# Reading a Helical Minibinder Interface on a YtfJ Family Protein

The surface covered here is mostly greasy, with charge around its edge. Prolines, methionines, an alanine and two phenylalanines offer apolar contact, while glutamates and lysines sit close by. The target is a YtfJ family protein from an unclassified *Endozoicomonas*, and the binder is a 65-residue minibinder. All structures and outcomes below are computed; nothing was measured in a lab.

Target sequence: MANVTVGAPLPAFTLQKEGKNIGKGKYEPFSSSELAGEATIFIAMAGHPAVPPKMEPVNKAVSEKFPEFRVASLINTKESPMGAGIFVKGEFKKAYKKAPTNLYLLDAEAVARDTLGLEKLSAFVAVLNAAGEVVYAFEGQTGDTEVAAILEAIESVK

Starting binder sequence: DYARLIEEFWRLHPILERYRRLLASDRVSEAERRRIRAEFRRVTREQGPVWSKIWLGNFGDEDDR

The predicted pose of the binder on its target:
């Protein structure tokens, strides 16, 4: 996360392949400016089967303690195994039906990875206040320490 | 449980890659191509649930366990 600074917005980026899921399996372009306006937890993962465990503790804890808090989920499919993109789109379609106020972002060109300076096959989490400013950021395998810090950060901005 | 899902994913994935490569090749007959397409669809149907379970803790709810 070489380009991420606590106290500032994320570096600006746009997604055009495929962008933001808007329901019914449809996508539109996304601007990172949309992460402002409402406090948000932003979670970016490579769409590779080794990555989900890195953020599972965070996703579980946030869904349990702050079920109404906005989640922005980004999947980098450039780092997916061949043919995995259809499965990621399927997962987003199911998730959108259950939580349509969340953001579901598909990044086929790894734009967010490159813009934020993330490692290959990474998982990244940032808690953003309503102005879109980073109050907590972490890249890697999350555990109890990271979860506790994230829950505290969410409490501070909700 | 995750370790078993990962083993199953990587057991199925090379099979799909091989079939995809064969289907893109000009070196297989139409009869072989039809058989490989049928097998490709079958293995794809096996891999889908494995993929969904790998991501369940990130996007699933209690009903998806």
């Amino acid at each position: 996360m070489a380009n991420v600074t606590v106290g500032a917005p994320l570096p600006a980026f746009t997604l055009q392949k495929e962008g933001k899921n808007i329901g019914k399996g449809k996508y539109e372009p996304f601007s990172s400016s949309e992460l402002a306006g409402e406090a948000t937890i932003f979670i970016a993962m490579a769409g590779h089967p080794a990555v989900p465990p890195k953020m599972e503790p965070v996703n579980k804890a946030v869904s349990e303690k702050f079920p109404e808090f906005r989640v922005a989920s980004l999947i980098n499919t450039k780092e997916s195994p061949m043919g995995a993109g259809i499965f990621v789109k399927g997962e987003f379609k199911k998730a959108y039906k259950k939580a349509p106020t969340n953001l579901y972002l598909l990044d086929a060109e790894a734009v967010a990875r490159d813009t934020l300076g993330l490692e290959k096959l990474s998982a990244f989490v940032a808690v953003l206040n309503a102005a879109g400013e980073v109050v907590y950021a972490f890249e890697g395998q999350t555990g109890d320490t990271e979860v506790a810090a994230i829950l505290e950060a969410i409490e501070s901005v909700k | 449980d995750y370790a078993r899902l990962i083993e199953e994913f990587w057991r199925l994935h090379p099979i799909l890659e091989r079939y995809r490569r064969l289907l893109a090749s000009d070196r297989v007959s139409e009869a072989e191509r039809r058989r490989i397409r049928a097998e490709f669809r079958r293995v794809t149907r096996e891999q889908g649930p494995v993929w969904s379970k790998i991501w369940l803790g990130n996007f699933g709810d209690e009903d998806d366990r």

The binder brings two helices and a C-terminal loop. On helix 1, Y2, I6, F9, W10 and H13 run along the target's P49, P53, P81 and M82. On helix 2, W51 covers P49, A84, F87, V88 and E91, while W55 fills a site lined by M45, G47, P52 and I75. In the loop, N58 and F59 reach N59 and F92 of the target, and D61 forms a salt bridge with K98.

Each design below edits the incumbent, the best design so far. Try to guess each outcome before reading on.

## G57V

G57 begins the binder's C-terminal loop and makes only slight contact with the target's E56, N59 and K60. The edit gives this position a branched, apolar side chain.

Carrying G57V, the binder is predicted to bind far worse than the incumbent, which stays as it was. The model finds no reliable placement for V57, and G57's slight contacts don't explain so large a loss.

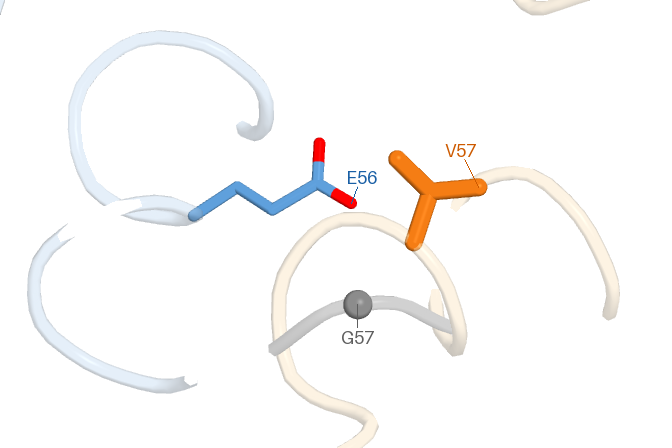
G57V beside the target's E56, with the old side chain in gray, the new one in orange and the target in blue, laid onto the earlier design's pose. Each close-up shows one of several predicted models, with close polar atoms joined by dashes; a bond that most other predictions lack is treated as absent in the text.

## I6V, F9W, W55F, F59L

I6 and F9 on helix 1 both touch the target's P49, and F9 also meets P81. W55 on helix 2 fills the M45, G47, P52 and I75 site. F59 in the loop lies against S73, I75 and F92.

Predicted affinity after these four edits stands far below that of the incumbent, which is kept. None of the new side chains has a trustworthy position. Three of the edits trim apolar bulk, which may cost contact, but the design can't say which edit matters.

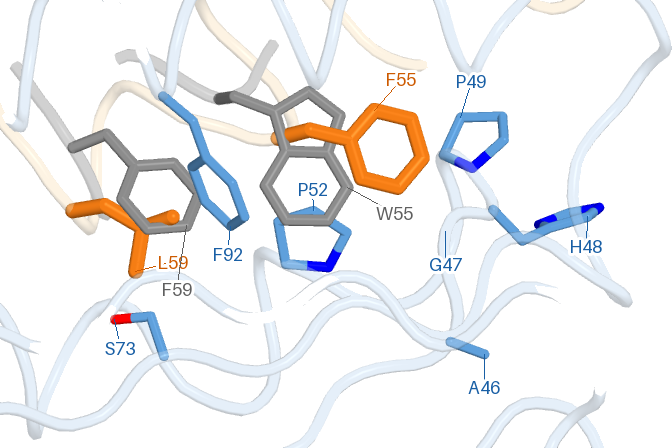
W55F and F59L, with target residues including G47, P52, S73 and F92.

## F9L, I54L, G57N, F59L

F9 sits on P49 and P81, and I54 on P49 and P52. G57 grazes E56, N59 and K60, while F59 covers S73, I75 and F92.

Set against the incumbent, this design is modelled as much the weaker binder, so nothing carries forward. The new contacts can't be read with confidence. Two aromatic rings are lost at once, a plausible cost on so apolar a surface, but the four edits remain entangled.

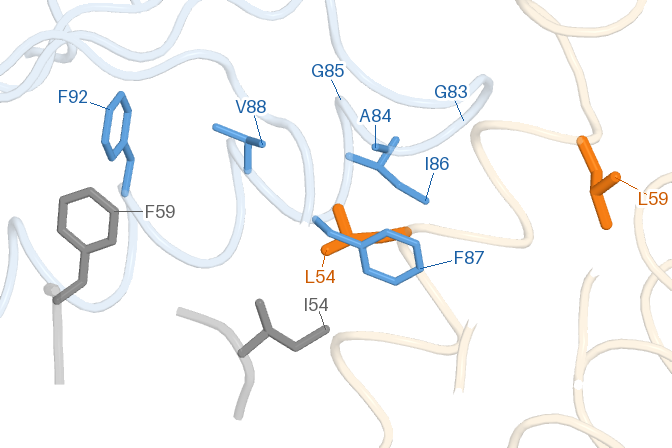
F59L and I54L, with target residues including A84, F87, V88 and F92, laid onto the earlier design's pose.

## W51F, F59L

W51, on helix 2, spans the target's P49, A84, F87, V88 and E91. F59 touches S73, I75 and F92. Both edits keep an apolar side chain but make it smaller.

With both edits in place, binding to the target is expected to be far weaker than for the incumbent, which stands. Neither F51 nor L59 is placed dependably. Lost apolar area is a possible reason, shared between the two.

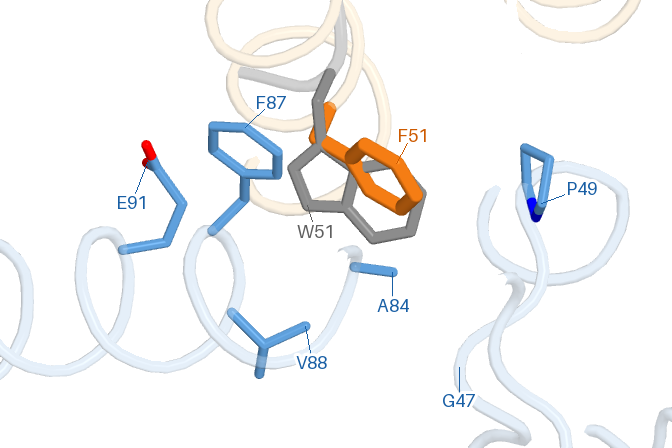
W51F, with the target's P49, A84, F87, V88 and E91 among the residues drawn.

## Y2L, F9E

Y2, near the start of helix 1, hydrogen-bonds to the backbone of P49 and rests on P53. F9 meets P49 and P81. The edits remove a hydroxyl at one position and add a negative charge at the other.

Carrying Y2L and F9E, the binder is predicted to bind far worse than the incumbent, which is retained. The pose is too uncertain to list new contacts. L2 can't make the tyrosine's side-chain hydrogen bond, and a charged E9 probably suits the prolines poorly.

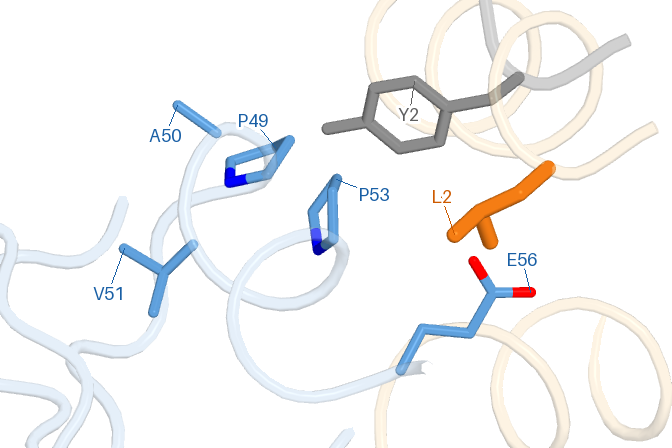
Y2L, with target residues including P49, P53 and E56.

## I54L, N58V

I54 touches the target's P49 and P52. N58, in the loop, lies on M45 and P52 and hydrogen-bonds to N59 and to the backbone of P52. The second edit trades that polar side chain for an apolar one.

Predicted affinity after I54L and N58V stands above that of the incumbent, and both edits carry forward. L54 keeps P49 but loses P52. V58 keeps M45 and P52, and its backbone now hydrogen-bonds to N59, as does that of G57. F59 also gains E91. An apolar V58 plausibly suits M45 and P52, though the pair was not separated.

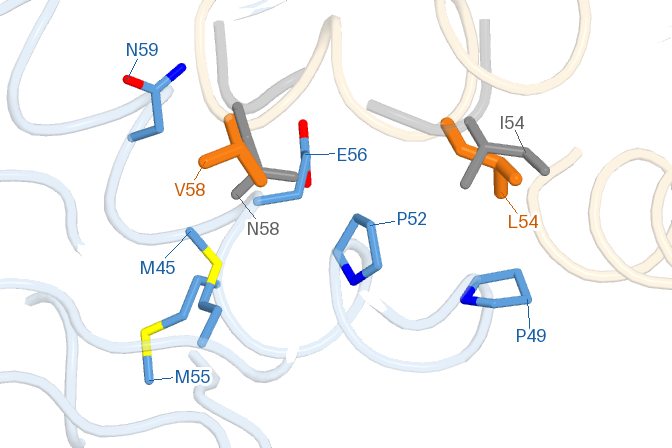
N58V and I54L, with target residues including M45, P49, P52 and N59.

## L54A, L56I

The new L54 rests on P49, and L56, also on helix 2, has only a passing contact with N59. One edit shortens a side chain; the other only changes its branching.

Set against the incumbent, this design is modelled as far weaker, so L54 and L56 remain. No dependable contacts emerge for either new residue. Alanine offers P49 less apolar surface, which may contribute, but L56I came with it.

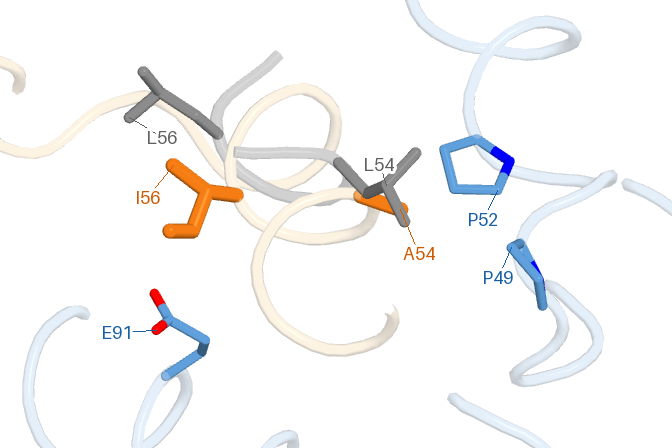
L54A and L56I, with the target's P49, P52 and E91.

## R65I

R65 ends the binder and makes only light contact with the target's N59. The edit replaces a positive charge with an apolar side chain.

With R65I in place, binding to the target is expected to be weaker than for the incumbent, so R65 stays. I65 has no lasting contact, and the backbone hydrogen bonds from G57 and V58 to N59 disappear, although E17 gains M82. Losing those two bonds may explain the drop; why an edit at R65 disturbs them is unclear.

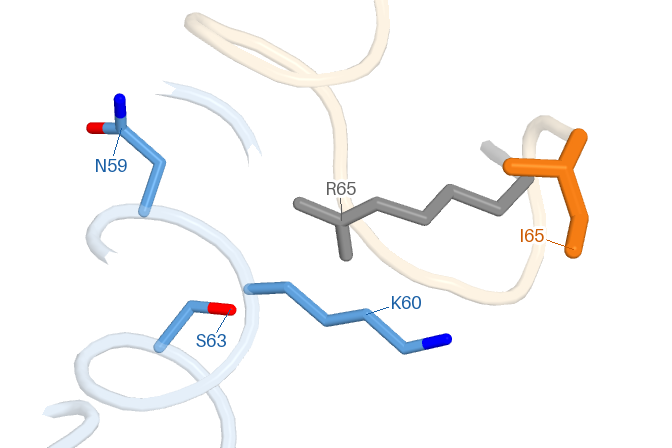
R65I, with the target's N59, K60 and S63.

## Y2F, R20L, S52A, G60A

Y2 now lies against P53 and E56. R20 on helix 1 brushes M82 and G83. S52 on helix 2 hydrogen-bonds to E91 and K94, and G60's backbone hydrogen-bonds to N59.

Carrying these four edits, the binder is predicted to bind far worse than the incumbent, which is unchanged. The new side chains can't be located with confidence. S52A removes the side chain's hydrogen-bonding group, one possible cost among four edits.

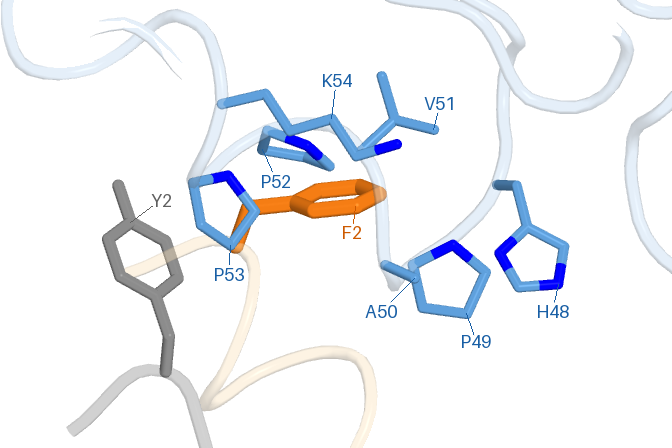
Y2F, with target residues including P49, P52 and P53, laid onto the earlier design's pose.

## F59L

F59 covers S73, I75, E91, F92 and A95 of the target. Here its ring is exchanged for a smaller apolar side chain, with no other edit.

Predicted affinity after F59L stands above that of the incumbent, and L59 carries forward. L59 keeps only E91 and F92. Meanwhile V58 gains M55 and E56 but loses its backbone hydrogen bond to N59, and E17 reaches M82. The smaller side chain may let its neighbors sit better, which would offset its own lost contacts.

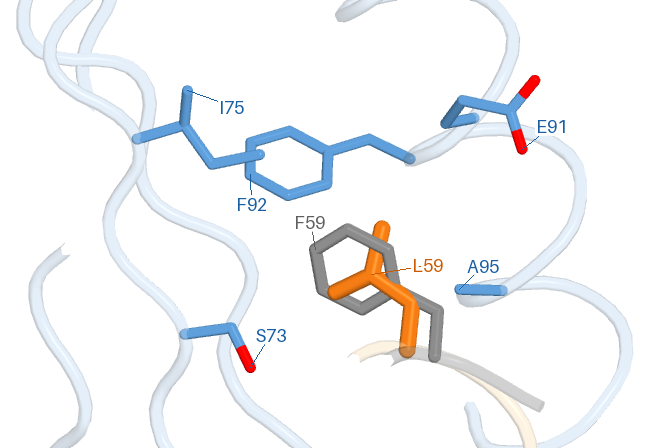
F59L, with the target's S73, I75, E91, F92 and A95.

## Y2L, G57N

Y2 rests on P53 and E56, while G57's backbone hydrogen-bonds to N59. The edits replace an aromatic residue with an aliphatic one and give the glycine a polar side chain.

Set against the incumbent, this design is modelled as much the weaker, and both original residues are kept. Neither replacement settles into a credible position. Losing the tyrosine's ring and hydroxyl may hurt, but G57N can't be ruled out.

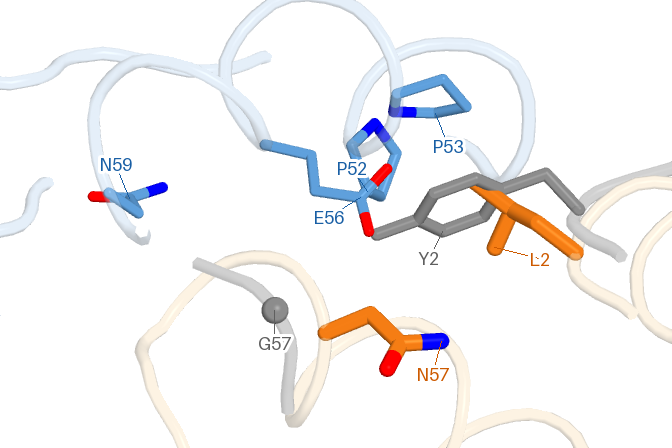
Y2L and G57N, with the target's P52, P53, E56 and N59.

## F9Q, L59Y

F9 touches P49 and P81, and L59 touches E91 and F92. One edit puts a polar side chain on helix 1; the other restores an aromatic ring to the loop, now with a hydroxyl.

With both edits in place, binding to the target is expected to be far weaker than for the incumbent, which is kept. The new contacts are unresolved. A polar Q9 is probably a poor match for two prolines, though L59Y shares the outcome.

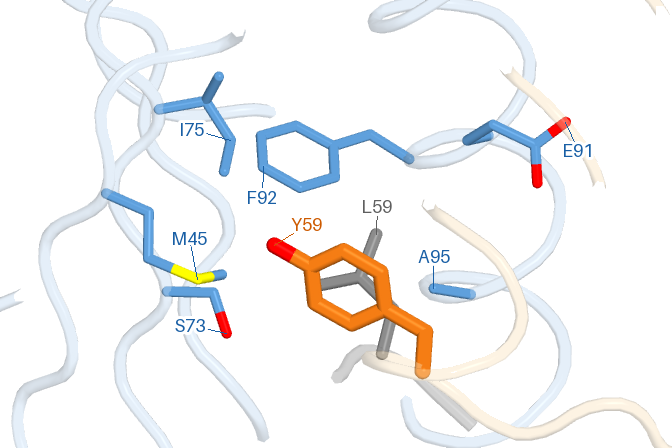
L59Y, with target residues including I75, E91, F92 and A95.

## E17A, L59M

E17, on helix 1, lies against M82, and L59 against E91 and F92. The first edit removes a charged side chain, and the second swaps leucine for the longer, more flexible methionine.

Carrying E17A and L59M, the binder is predicted to bind far worse than the incumbent, which remains. A17 makes no lasting contact, M59 trades E91 for I75, and R65 loses a hydrogen bond to S63. These losses fit the direction of the result, but hardly its size.

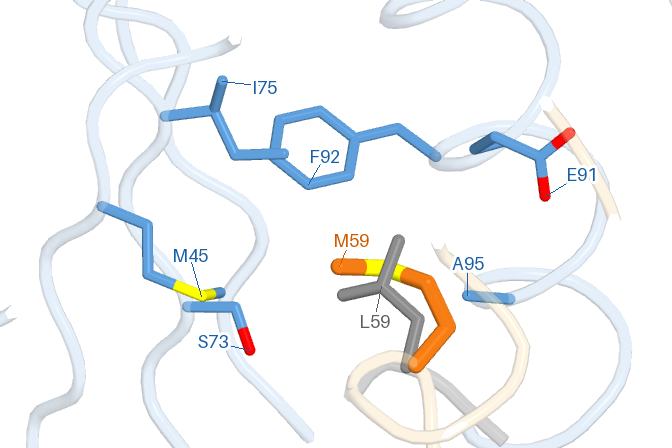
L59M, with target residues including I75, E91 and F92.

## H13Q, W51F

H13, on helix 1, touches P81. W51 still spans P49, A84, F87, V88 and E91. One edit swaps one polar side chain for another, and the other trims a large aromatic.

Predicted affinity after H13Q and W51F stands above that of the incumbent, and both carry forward. Q13 keeps P81 and hydrogen-bonds to the backbone of M82. F51 keeps F87, V88 and E91, while L16 gains F87, and R20 and R21 gain M82. L59 loses E91, D61 its salt bridge with K98, and R65 its bond to S63. The extra helix 1 contacts may outweigh these losses, with credit undivided.

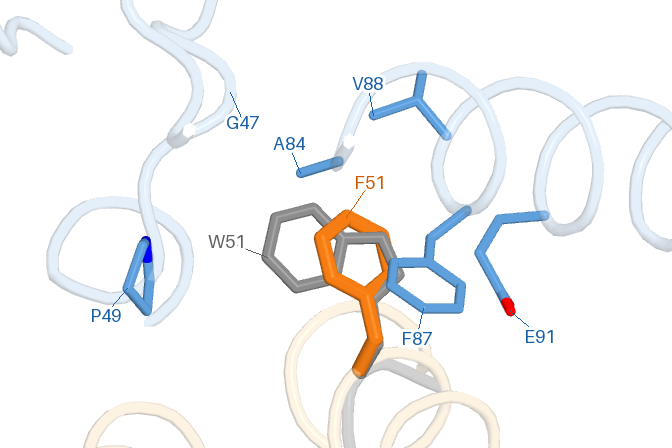
W51F, with target residues including P49, A84, F87, V88 and E91.

## W55F, G57V

W55 fills the site formed by M45, G47, P52 and I75, and G57's backbone hydrogen-bonds to N59. The edits shrink an aromatic and add a side chain to the glycine.

Set against the incumbent, this design is modelled as far weaker, so W55 and G57 stay. Neither new residue can be placed with assurance. F55 offers less apolar surface than tryptophan, a possible cause that the paired edit leaves unproven.

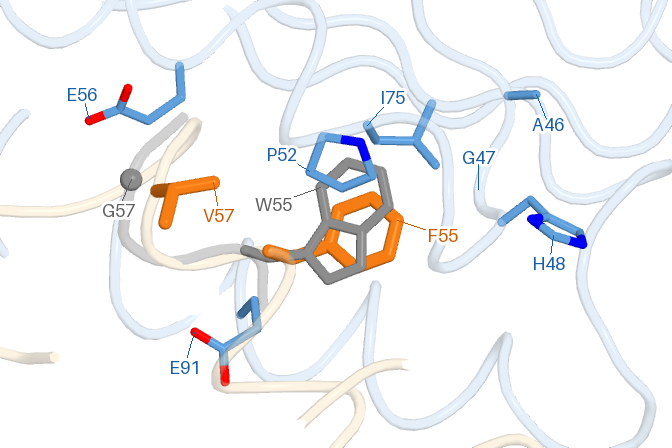
W55F and G57V, with target residues including G47, P52, E56 and I75.

## S52D, V58N

S52 hydrogen-bonds to E91 and K94, and V58 touches M45, P52, M55 and E56. The edits bring in a negative charge and a polar amide.

With both edits in place, binding to the target is expected to be far weaker than for the incumbent, which holds. The predicted contacts are unreliable. D52 would probably be repelled by E91, but V58N also gives up apolar surface.

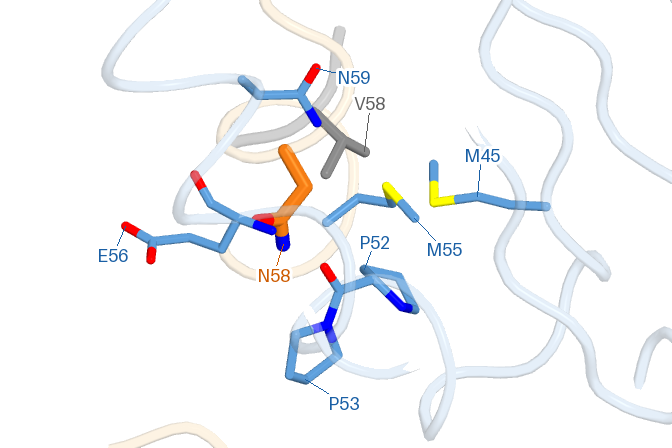
V58N, with target residues including M45, P52, M55 and N59.

## A38R, S52H, G57V, R65Q

A38 on helix 2 and R65 at the end of the binder have no lasting target contact. S52 hydrogen-bonds to E91 and K94, and G57 bonds to N59 through its backbone.

Carrying these four edits, the binder is predicted to bind better than the incumbent, and all four carry forward. H52 both hydrogen-bonds to E91 and lies against it. V57 touches P52 and E56 while keeping its backbone bond to N59. Y2 regains its hydrogen bond to the backbone of P49, and D61 its salt bridge with K98. Some contacts go, including I6 with P49. R38 and Q65 touch nothing lasting. V57's apolar contact with P52 may help in this setting, but the four edits share the credit.

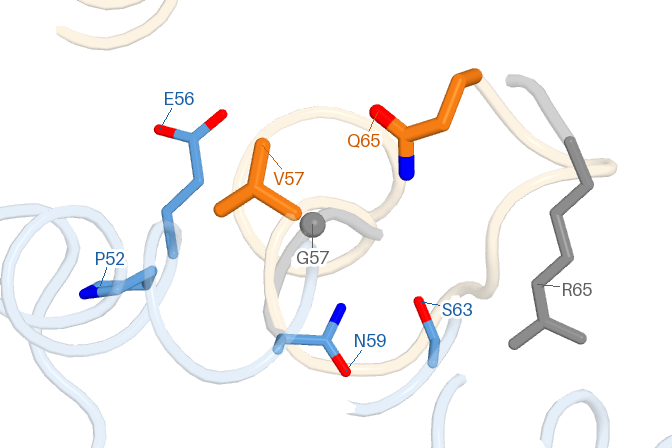
G57V and R65Q, with the target's P52, E56, N59 and S63.

## Y2H, E7A, R38A, H52D

Y2 hydrogen-bonds to the backbone of P49 and rests on P52 and P53. H52 bonds to E91 and lies on it. E7 and R38 have no lasting target contact.

Predicted affinity after these four edits stands far below that of the incumbent, which is unchanged. No convincing placement exists for the new residues. D52 again sets a negative charge near E91, a likely but unisolated problem.

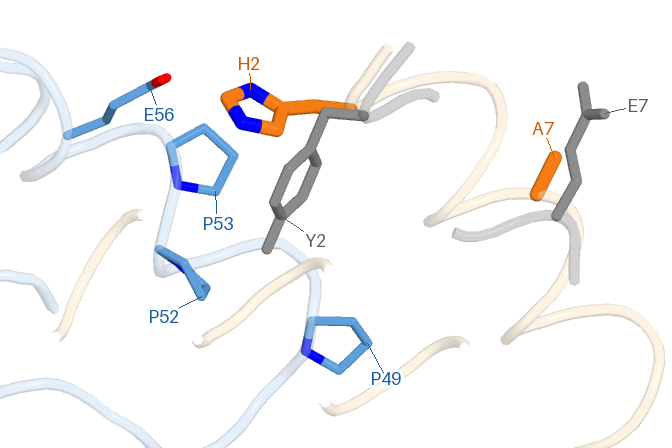
Y2H and E7A, with the target's P49, P52, P53 and E56.

## F9W, V57E

F9 touches P49 and P81. V57 touches P52 and E56, with its backbone bonded to N59. The edits enlarge an aromatic and replace an apolar side chain with a negative one.

Set against the incumbent, this design is modelled as far weaker, and neither edit is kept. The new interface can't be trusted in detail. E57 would probably repel E56, though F9W may contribute too.

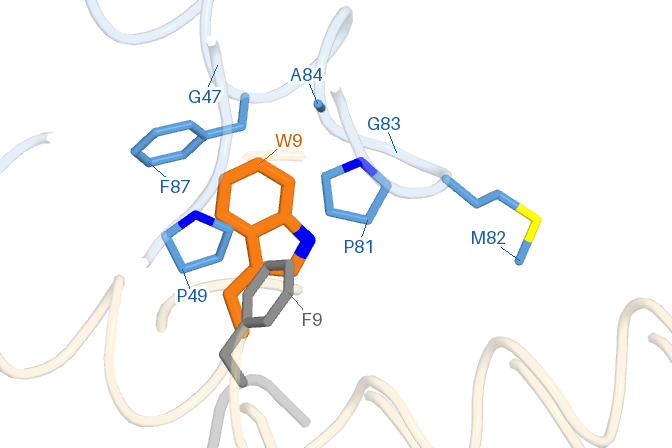
F9W, with target residues including P49, P81, M82 and F87.

## The final design

The overall best is the design that gained A38R, S52H, G57V and R65Q, on top of I54L, N58V, F59L, H13Q and W51F. It is predicted to bind far better than the starting design.

Final binder sequence: DYARLIEEFWRLQPILERYRRLLASDRVSEAERRRIRREFRRVTREQGPVFHKLWLVVLGDEDDQ

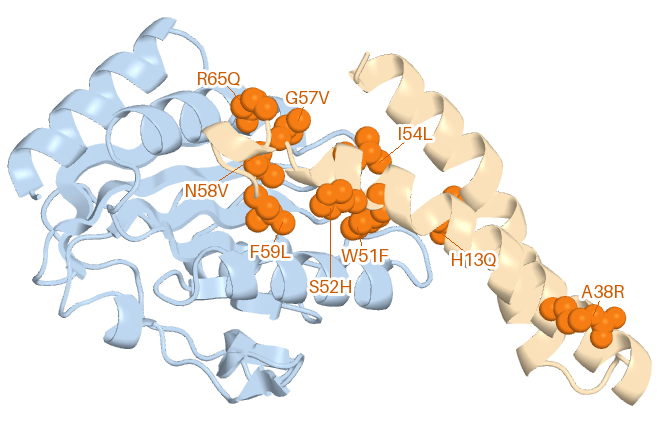
The whole final complex, with the target in pale blue, the binder in pale orange and the side chains that differ from the start as orange spheres.

## What this target wants from a binder

The predictions favor aromatic side chains along P49, P52, P53 and P81. Y2 and F9 serve there, and every design that changed either fared far worse, though always with other edits alongside. W55, in the M45, G47, P52 and I75 site, carries the same lesson and the same doubt. W10, also on P49 and P81, was never tested.

Apolar side chains of moderate size suit positions 54, 58 and 59: L54 on P49, V58 on M45, P52 and M55, and L59 on F92. Only F59L was shown to help by itself. At position 51, F serves F87, V88 and E91 in the best design, yet W51F failed beside F59L in the starting one.

Near the edge, polarity and charge matter. Q13 reaches the backbone of M82, and H52 pairs with E91. Aspartate at 52 is best avoided, as is glutamate at 57 near E56, although neither was tested alone. D61 and D64 form salt bridges with K98 and are worth keeping, though neither was edited. At the end of the chain, isoleucine at 65 is disfavored on its own evidence.

Position 57 urges caution. Valine failed there twice, once as the only edit, yet belongs to the best design. An edit's predicted value depends on the residues around it, so a failed edit may merit another look once its surroundings change.